# Designing an antibody Fv against ATPase P

Target, ATPase P from Betaproteobacteria: MTVCEFGIIGMRDEQCLRTVTNAIQDLPGITHVEITLASGRATIEFGTFVSEADIRQAVEDAGFATE

Starting heavy and light chains, each numbered sequentially: VH: EVQLLESGGGLEQPGGSLRLSCVVSGFTISAPWLNWVRQAPGKGLEWVAIILSRSGRTYHADSVKGRFTISRDDSKNTLFLQMNNLRAEDTAVYYCTTEHRISRLGLNYFWGQGTLVTVSS VL: DIVMTQSPLSLPVSPGEPASISCRSTQSFSGSTNIYIDWYLQKPGQSPQLLIYLASNRYSGVPDRFSGSGSGTYFTLKISRVEAEDFGVYYCVQTLEAPWTFGQGTKLEIK

Co-folded model of the target and the binder:
């Protein structure tokens, strides 16, 4: 089990938060998603078959930058 | 309408090599991963290897690591298993499997019919 | 490696009776999202077919007499009324961590 943390830029409301959360949860092997809208901080737990790069790409594909 | 067709099995001697193929056909597939799973005669299922579609990263079972290599050719929609330095304990039916995710709650799992690999002198 | 242990390994049952198969893992599968435990049926001479995915979801076309449940380290597949087409070997599998690991199989057979 692996944990990563990173920032998400451009989330302005709860709809943005739902969009990003869903995009991450659609990846195979995500076990925990915690995203704070105010700070843009994401904490993601996942198994062997997903990487931080995959998660960041899913966020970017959903229309939001990562840092 | 999606089908997986394994081929390349057969009889081989210990120390020999075989290359298994799995052709994926049907409508466009967006698979997050592709796998090989094997079943020795009269035994249970054993995972062999996985390739991740997004990253291309691969993982192999310890029992085959260094001898087997999973790969894919996206232009031919084909999954491969290169099997080198074969041993008697590699004798099994080899299945390819894949997932086609339509939505968060919808997915399609596909398993091929299997190809038999027999390793004996 | 996460070990998946099935019980029982052989389950004789008459058609029309209920059946229950358990799967225990050496690591906990808990979290705020999906639980990566699947159940397969392999009928004689056939490829494995998916019955239940993510612990409790019936795969498309699977009759509602099949149900999956569980969390943590203990998972159960139940058949409310066994039918002739249900006999074969049942496997649980965890797909979260490498390597994927299957239970040993439970043979559901005519009593």

All structures and binding outcomes here are computed predictions, not measurements.

## Trial 1

In heavy R54Y + light L96F, the arginine being replaced forms a salt bridge with target D61, and the leucine packs against target M1, G29, T31 and G47. Introduced into this binder, the pair is a large predicted setback for binding. No reliable pose emerges, so neither mutation can be singled out.

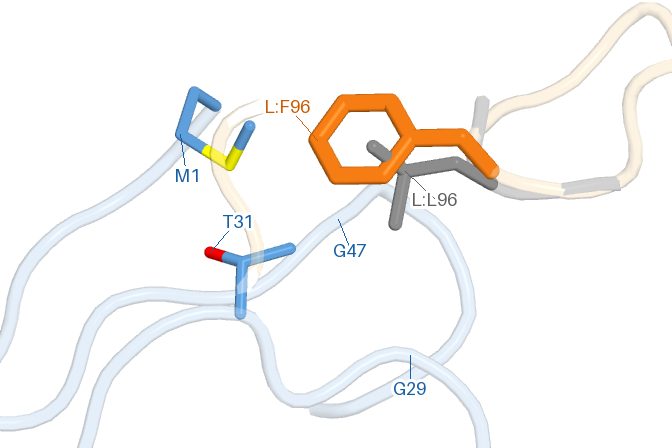
Light L96F overlaid on the earlier pose near target M1, G29, T31 and G47, with the old side chain gray, the new orange and the target blue. Each close-up shows one of several predicted models, with close polar atoms joined by dashes; some don't hold up in repeat predictions, and the text doesn't count them.

## Trial 2

Next comes heavy Y59S + light S32H + light N34Y + light Y36F. Heavy Y59 rests on target T48 and F49. Light S32 hydrogen-bonds to target T31 and H32, light N34 grazes target Q25 and I30, and light Y36 covers target P28, G29 and T31. Binding-wise, the variant is predicted to be severely impaired. Its placement is uncertain, leaving the cause open.

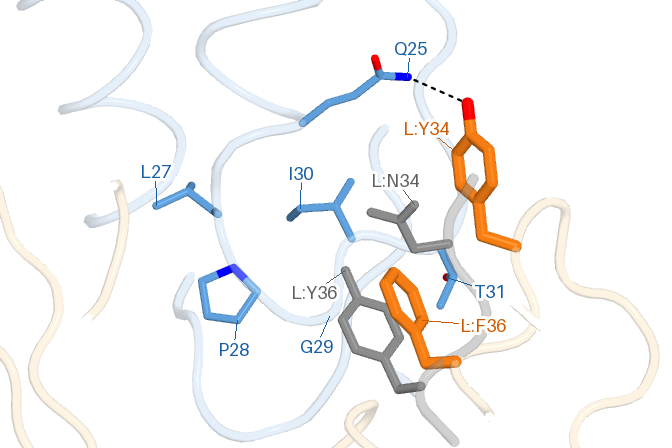
Light Y36F + N34Y beside target Q25 and L27 through T31.

## Trial 3

Heavy Y59L alone replaces a tyrosine that contacts target T48 and F49 and hydrogen-bonds to the T48 backbone. As a result, much predicted affinity is lost. There is no dependable pose, but leucine lacks both ring and hydroxyl, and either may matter.

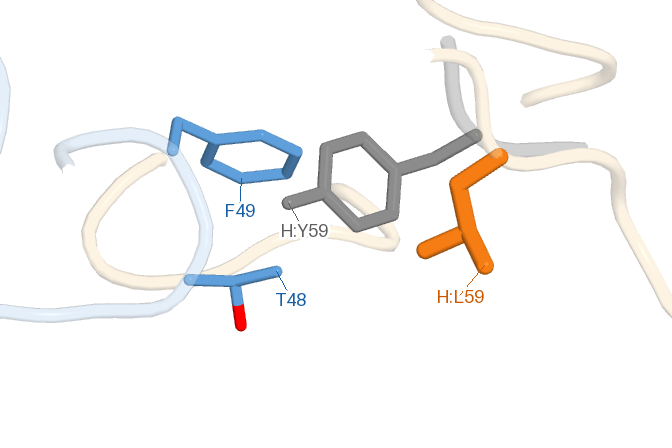
Heavy Y59L overlaid on the earlier pose at target T48 and F49.

## Trial 4

Light S32L replaces a serine that hydrogen-bonds to target H32 and, backbone to backbone, to target T31. The mutation is a major setback for modelled binding. The complex cannot be placed reliably; a bulky side chain may fit this polar spot poorly.

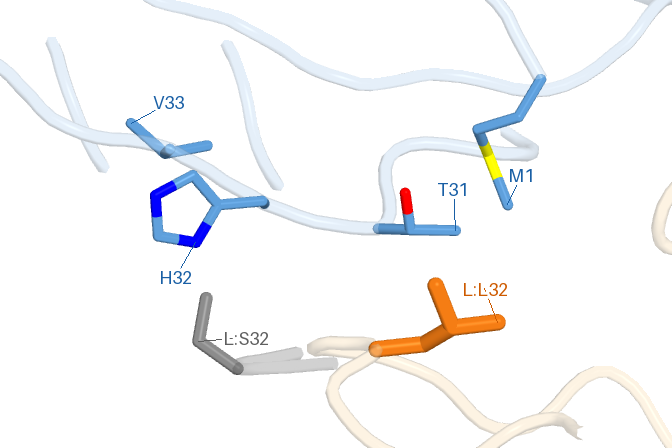
Light S32L overlaid on the earlier pose near target T31, H32 and V33.

## Trial 5

Heavy L52M + light G31K changes a leucine lying against target F49 and a glycine that brushes target T31. The variant's predicted binding is badly impaired. Without a trustworthy pose, contacts offer no explanation.

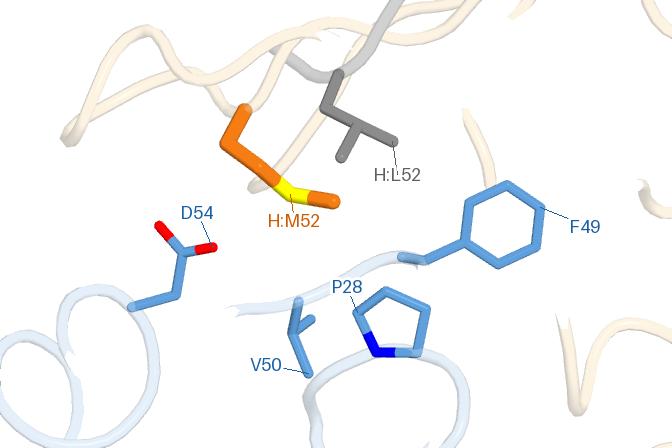
Heavy L52M near target P28, F49 and V50.

## Trial 6

Heavy R54Q + heavy R101P removes two arginines, the first paired with target D61 and the second just reaching target D26. Predicted affinity falls sharply, again with no settled pose. Proline could distort CDR-H3, but its effect is not isolated.

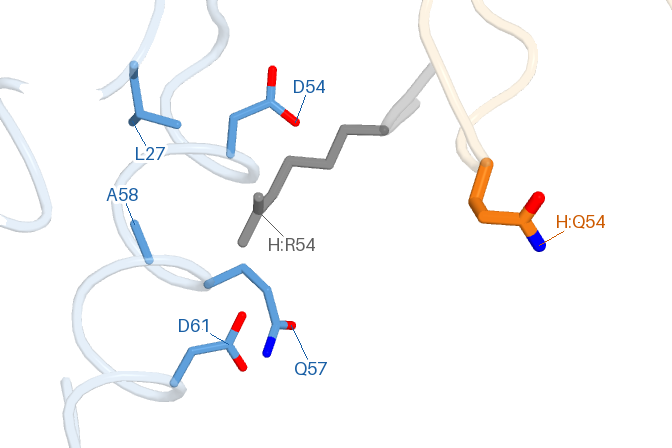
Heavy R54Q overlaid on the earlier pose near target Q57, A58 and D61.

## Trial 7

This trial combines heavy P32W + heavy R54K + light T33D + light W100I. Originally, heavy P32 touches target P28, heavy R54 pairs with target D61, light T33 meets target Q25, I30 and T31, and light W100 contacts target F49. The set is a predicted improvement for binding and becomes the best design so far.

Light D33 hydrogen-bonds to target Q25, H32 and the T31 and V33 backbone, while light S32 loses its hydrogen bonds. Light I100 still contacts target F49. Heavy W32 and K54 make no lasting target contact, so the salt bridge appears dispensable. No single mutation can take the credit.

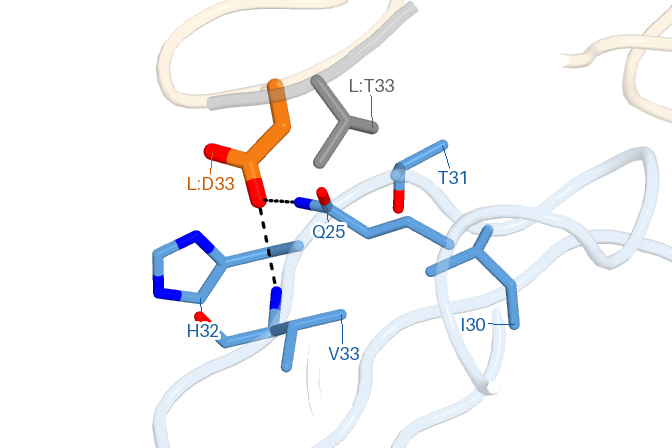
Light T33D beside target Q25 and I30 through V33.

## Trial 8

Light D33T restores threonine in place of the aspartate bonded to target Q25, T31, H32 and V33. Binding-wise, the variant is predicted to be essentially unchanged, and aspartate stays. Threonine bonds to the backbone of target I30 and T31, and light S32 recovers its hydrogen bonds. The two networks seem interchangeable, suggesting that the previous gain owes more to the other mutations.

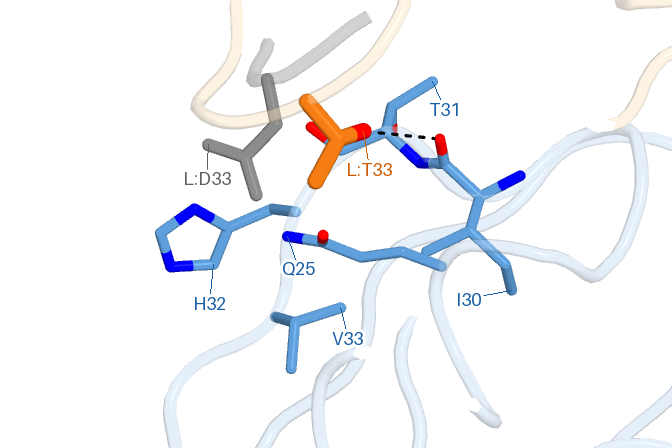
Light D33T beside target Q25 and I30 through V33.

## Trial 9

Heavy G106S alters a CDR-H3 glycine with no stable target contact. As a result, predicted affinity is gained, and the serine is carried forward. It makes no stable contact either. However, heavy R104 trades packing against target N22 for a backbone hydrogen bond to target D26, and light N34 bonds to target Q25. Serine, being less flexible, may steady the loop.

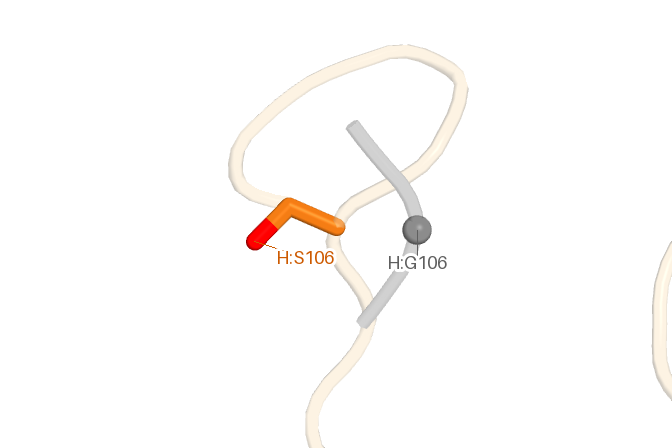
Heavy G106S, with no target residue close enough to draw.

## Trial 10

Light L96D puts a charge where leucine nestles among target M1, G29, T31 and G47. The mutation is a severe setback for predicted binding. The backbone hydrogen bond to target T48 survives, but the packing vanishes and neighboring contacts loosen. A short, charged side chain probably cannot fill a site suited to leucine.

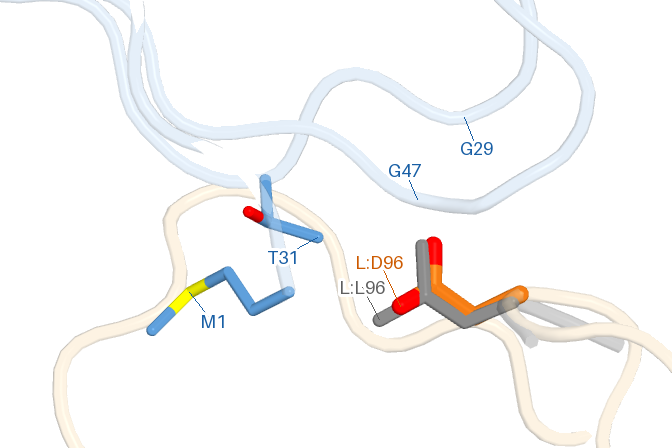
Light L96D among target M1, G29, T31 and G47.

## Trial 11

Heavy I50M + light Y36K replaces an isoleucine against target F49 and a tyrosine that covers target P28 and G29 and bonds to the G29 backbone. Modelled binding is greatly impaired. Methionine keeps the F49 contact, whereas lysine only skims G29. Losing the flat ring is the likelier cause, though the mutations are not separated.

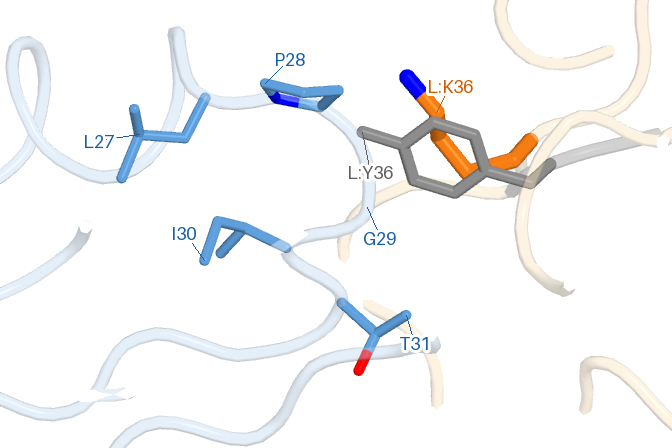
Light Y36K beside target L27 through T31.

## Trial 12

In heavy W33Y + heavy E99L, the tryptophan lies against target P28 and F49, while the glutamate has no persistent target contact. The pair brings a gain in predicted affinity and joins the best design so far.

Tyrosine preserves the packing and adds a hydrogen bond to the target F49 backbone, which heavy R57 releases. Heavy L99 stays off the target, but heavy H100 now meets target P28 and F49, and heavy S103 meets target D26. Either the new hydroxyl or a resettled CDR-H3 could be responsible.

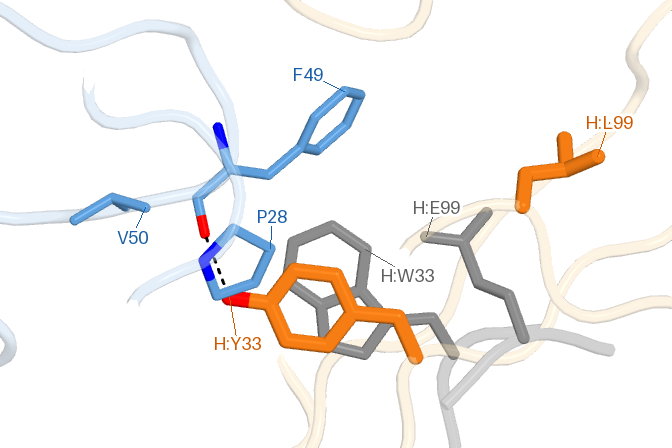
Heavy W33Y + E99L with target P28, F49 and V50.

## Trial 13

The mutations are heavy Y59F + heavy I102R + light D33Y + light Y36R. Beforehand, heavy Y59 and light Y36 bond to the target backbone at T48 and at G29 and I30, respectively. Heavy I102 grazes target D26, and light D33 bonds to target Q25, T31 and V33. Together they are a large predicted setback for binding.

Heavy R102 gains a salt bridge with target D26. But heavy F59 loses its hydrogen bond, light Y33 retains only the bond to target T31, and light R36 touches only target P28. These losses plausibly outweigh the new charge pair.

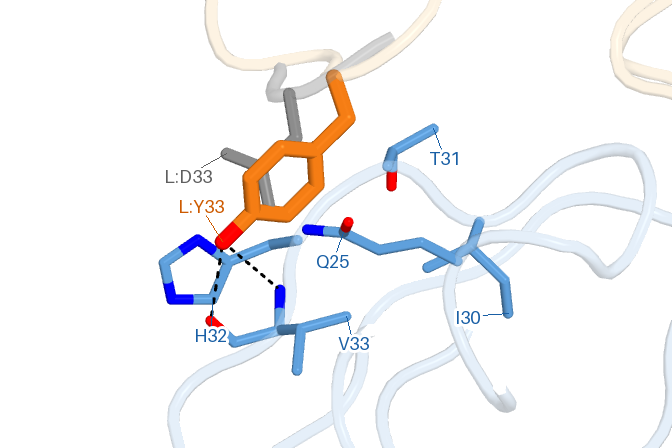
Light D33Y beside target Q25 and I30 through V33.

## Trial 14

Light S32T + light L96F changes a serine now only brushing target T31 and the leucine among target M1, G29, T31 and G47. Binding-wise, the variant is predicted to be strongly impaired. Threonine packs against T31, but phenylalanine loses the contact with target M1 and the backbone bond to target T48. Light E97 also lets go of M1. The ring may be too bulky, although threonine could contribute.

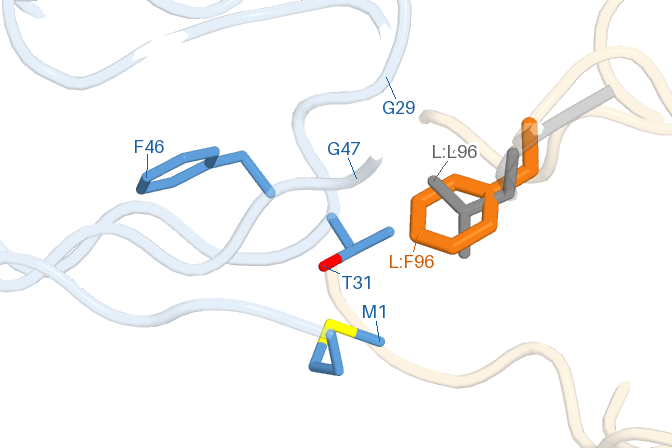
Light L96F among target M1, G29, T31 and G47.

## Trial 15

This trial makes heavy Y33F + heavy S103D + heavy R104K + light T95L. Heavy Y33 bonds to the target F49 backbone, heavy S103 touches target D26, heavy R104 forms a salt bridge with D26, and light T95 grazes target F49. Much predicted affinity is lost.

Heavy F33 keeps its packing without the hydrogen bond, heavy D103 shifts to target P28, and heavy K104 disengages. Light L95 remains peripheral. Repulsion between the new aspartate and target D26 may help displace CDR-H3.

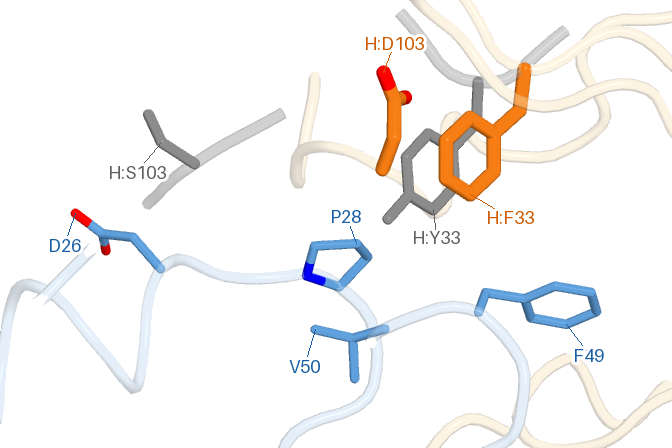
Heavy Y33F + S103D with target D26, P28 and F49.

## Trial 16

In light Y36F + light E97Q, the tyrosine bonds to the target G29 and I30 backbone, and the glutamate to target M1 and T48. The pair is a neutral change for predicted binding and is not kept. Phenylalanine loses the hydrogen bonds but still covers target P28, G29 and T31, and glutamine still bonds to target T48. The ring apparently matters more than its hydroxyl, and the glutamate's charge seems optional.

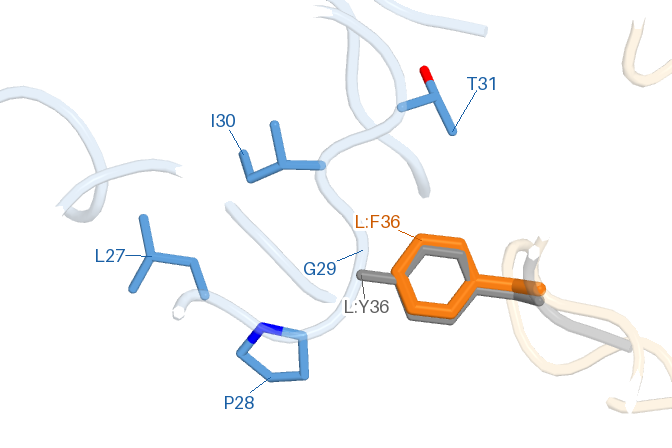
Light Y36F beside target L27 through T31.

## Trial 17

Heavy L52M + light T95Q changes two neighbors of target F49, the leucine packed against it and the threonine barely in reach. The variant's predicted binding is impaired. Both replacements keep similar contacts, but heavy Y33 loses its hold on target F49, and heavy S103 leaves target D26. The longer side chains may disturb the cluster around F49.

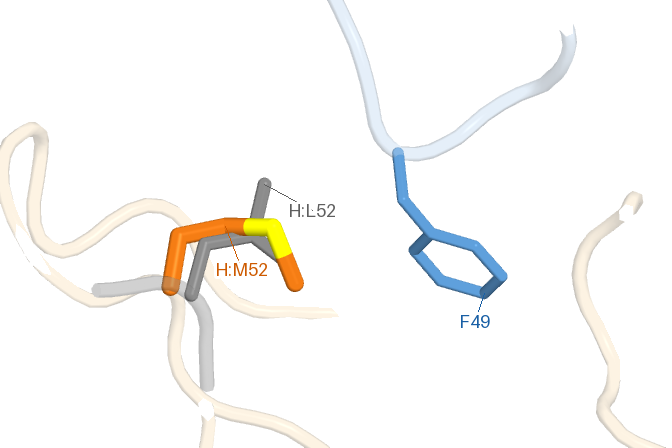
Heavy L52M beside target F49.

## The resulting design

The best design overall comes from trial 12 and carries heavy P32W + W33Y + R54K + E99L + G106S and light T33D + W100I. Its interface is modelled with confidence, and it is predicted to bind far better than the start.

Its sequence: VH: EVQLLESGGGLEQPGGSLRLSCVVSGFTISAWYLNWVRQAPGKGLEWVAIILSKSGRTYHADSVKGRFTISRDDSKNTLFLQMNNLRAEDTAVYYCTTLHRISRLSLNYFWGQGTLVTVSS VL: DIVMTQSPLSLPVSPGEPASISCRSTQSFSGSDNIYIDWYLQKPGQSPQLLIYLASNRYSGVPDRFSGSGSGTYFTLKISRVEAEDFGVYYCVQTLEAPITFGQGTKLEIK

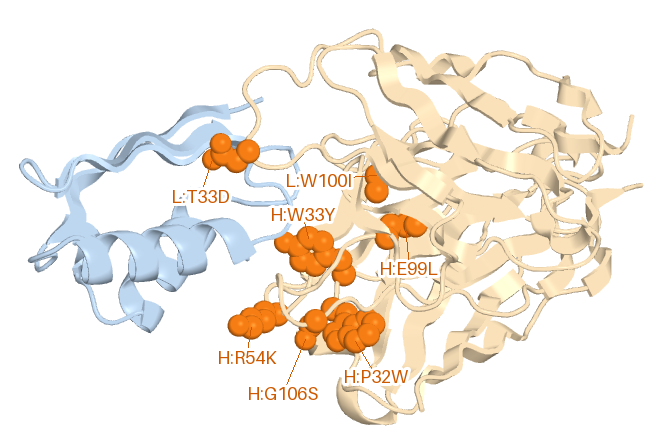
The whole final complex, with the target pale blue, the binder pale orange and side chains differing from the start as orange spheres.

## What this target wants

The predictions favor aromatic and aliphatic side chains around target F49: heavy Y33, I50, L52, Y59 and H100, with light A98 and I100. Both tyrosines also bond to the target backbone. Target P28, G29 and T31 suit an aromatic ring at light 36, with or without a hydroxyl, and the neighboring site at target M1 and G47 suits leucine at light 96.

At the polar edges, the predictions favor aspartate or threonine at light 33, a hydrogen-bonding glutamate or glutamine at light 97, and heavy S103 and R104 facing target D26. Serine at heavy 106 helps without steadily touching the target.

They disfavor leucine at heavy 59 or light 32 and aspartate at light 96. Basic residues at light 36, phenylalanine at light 96 and methionine at heavy 52 also look best avoided, though each is tested only alongside other mutations.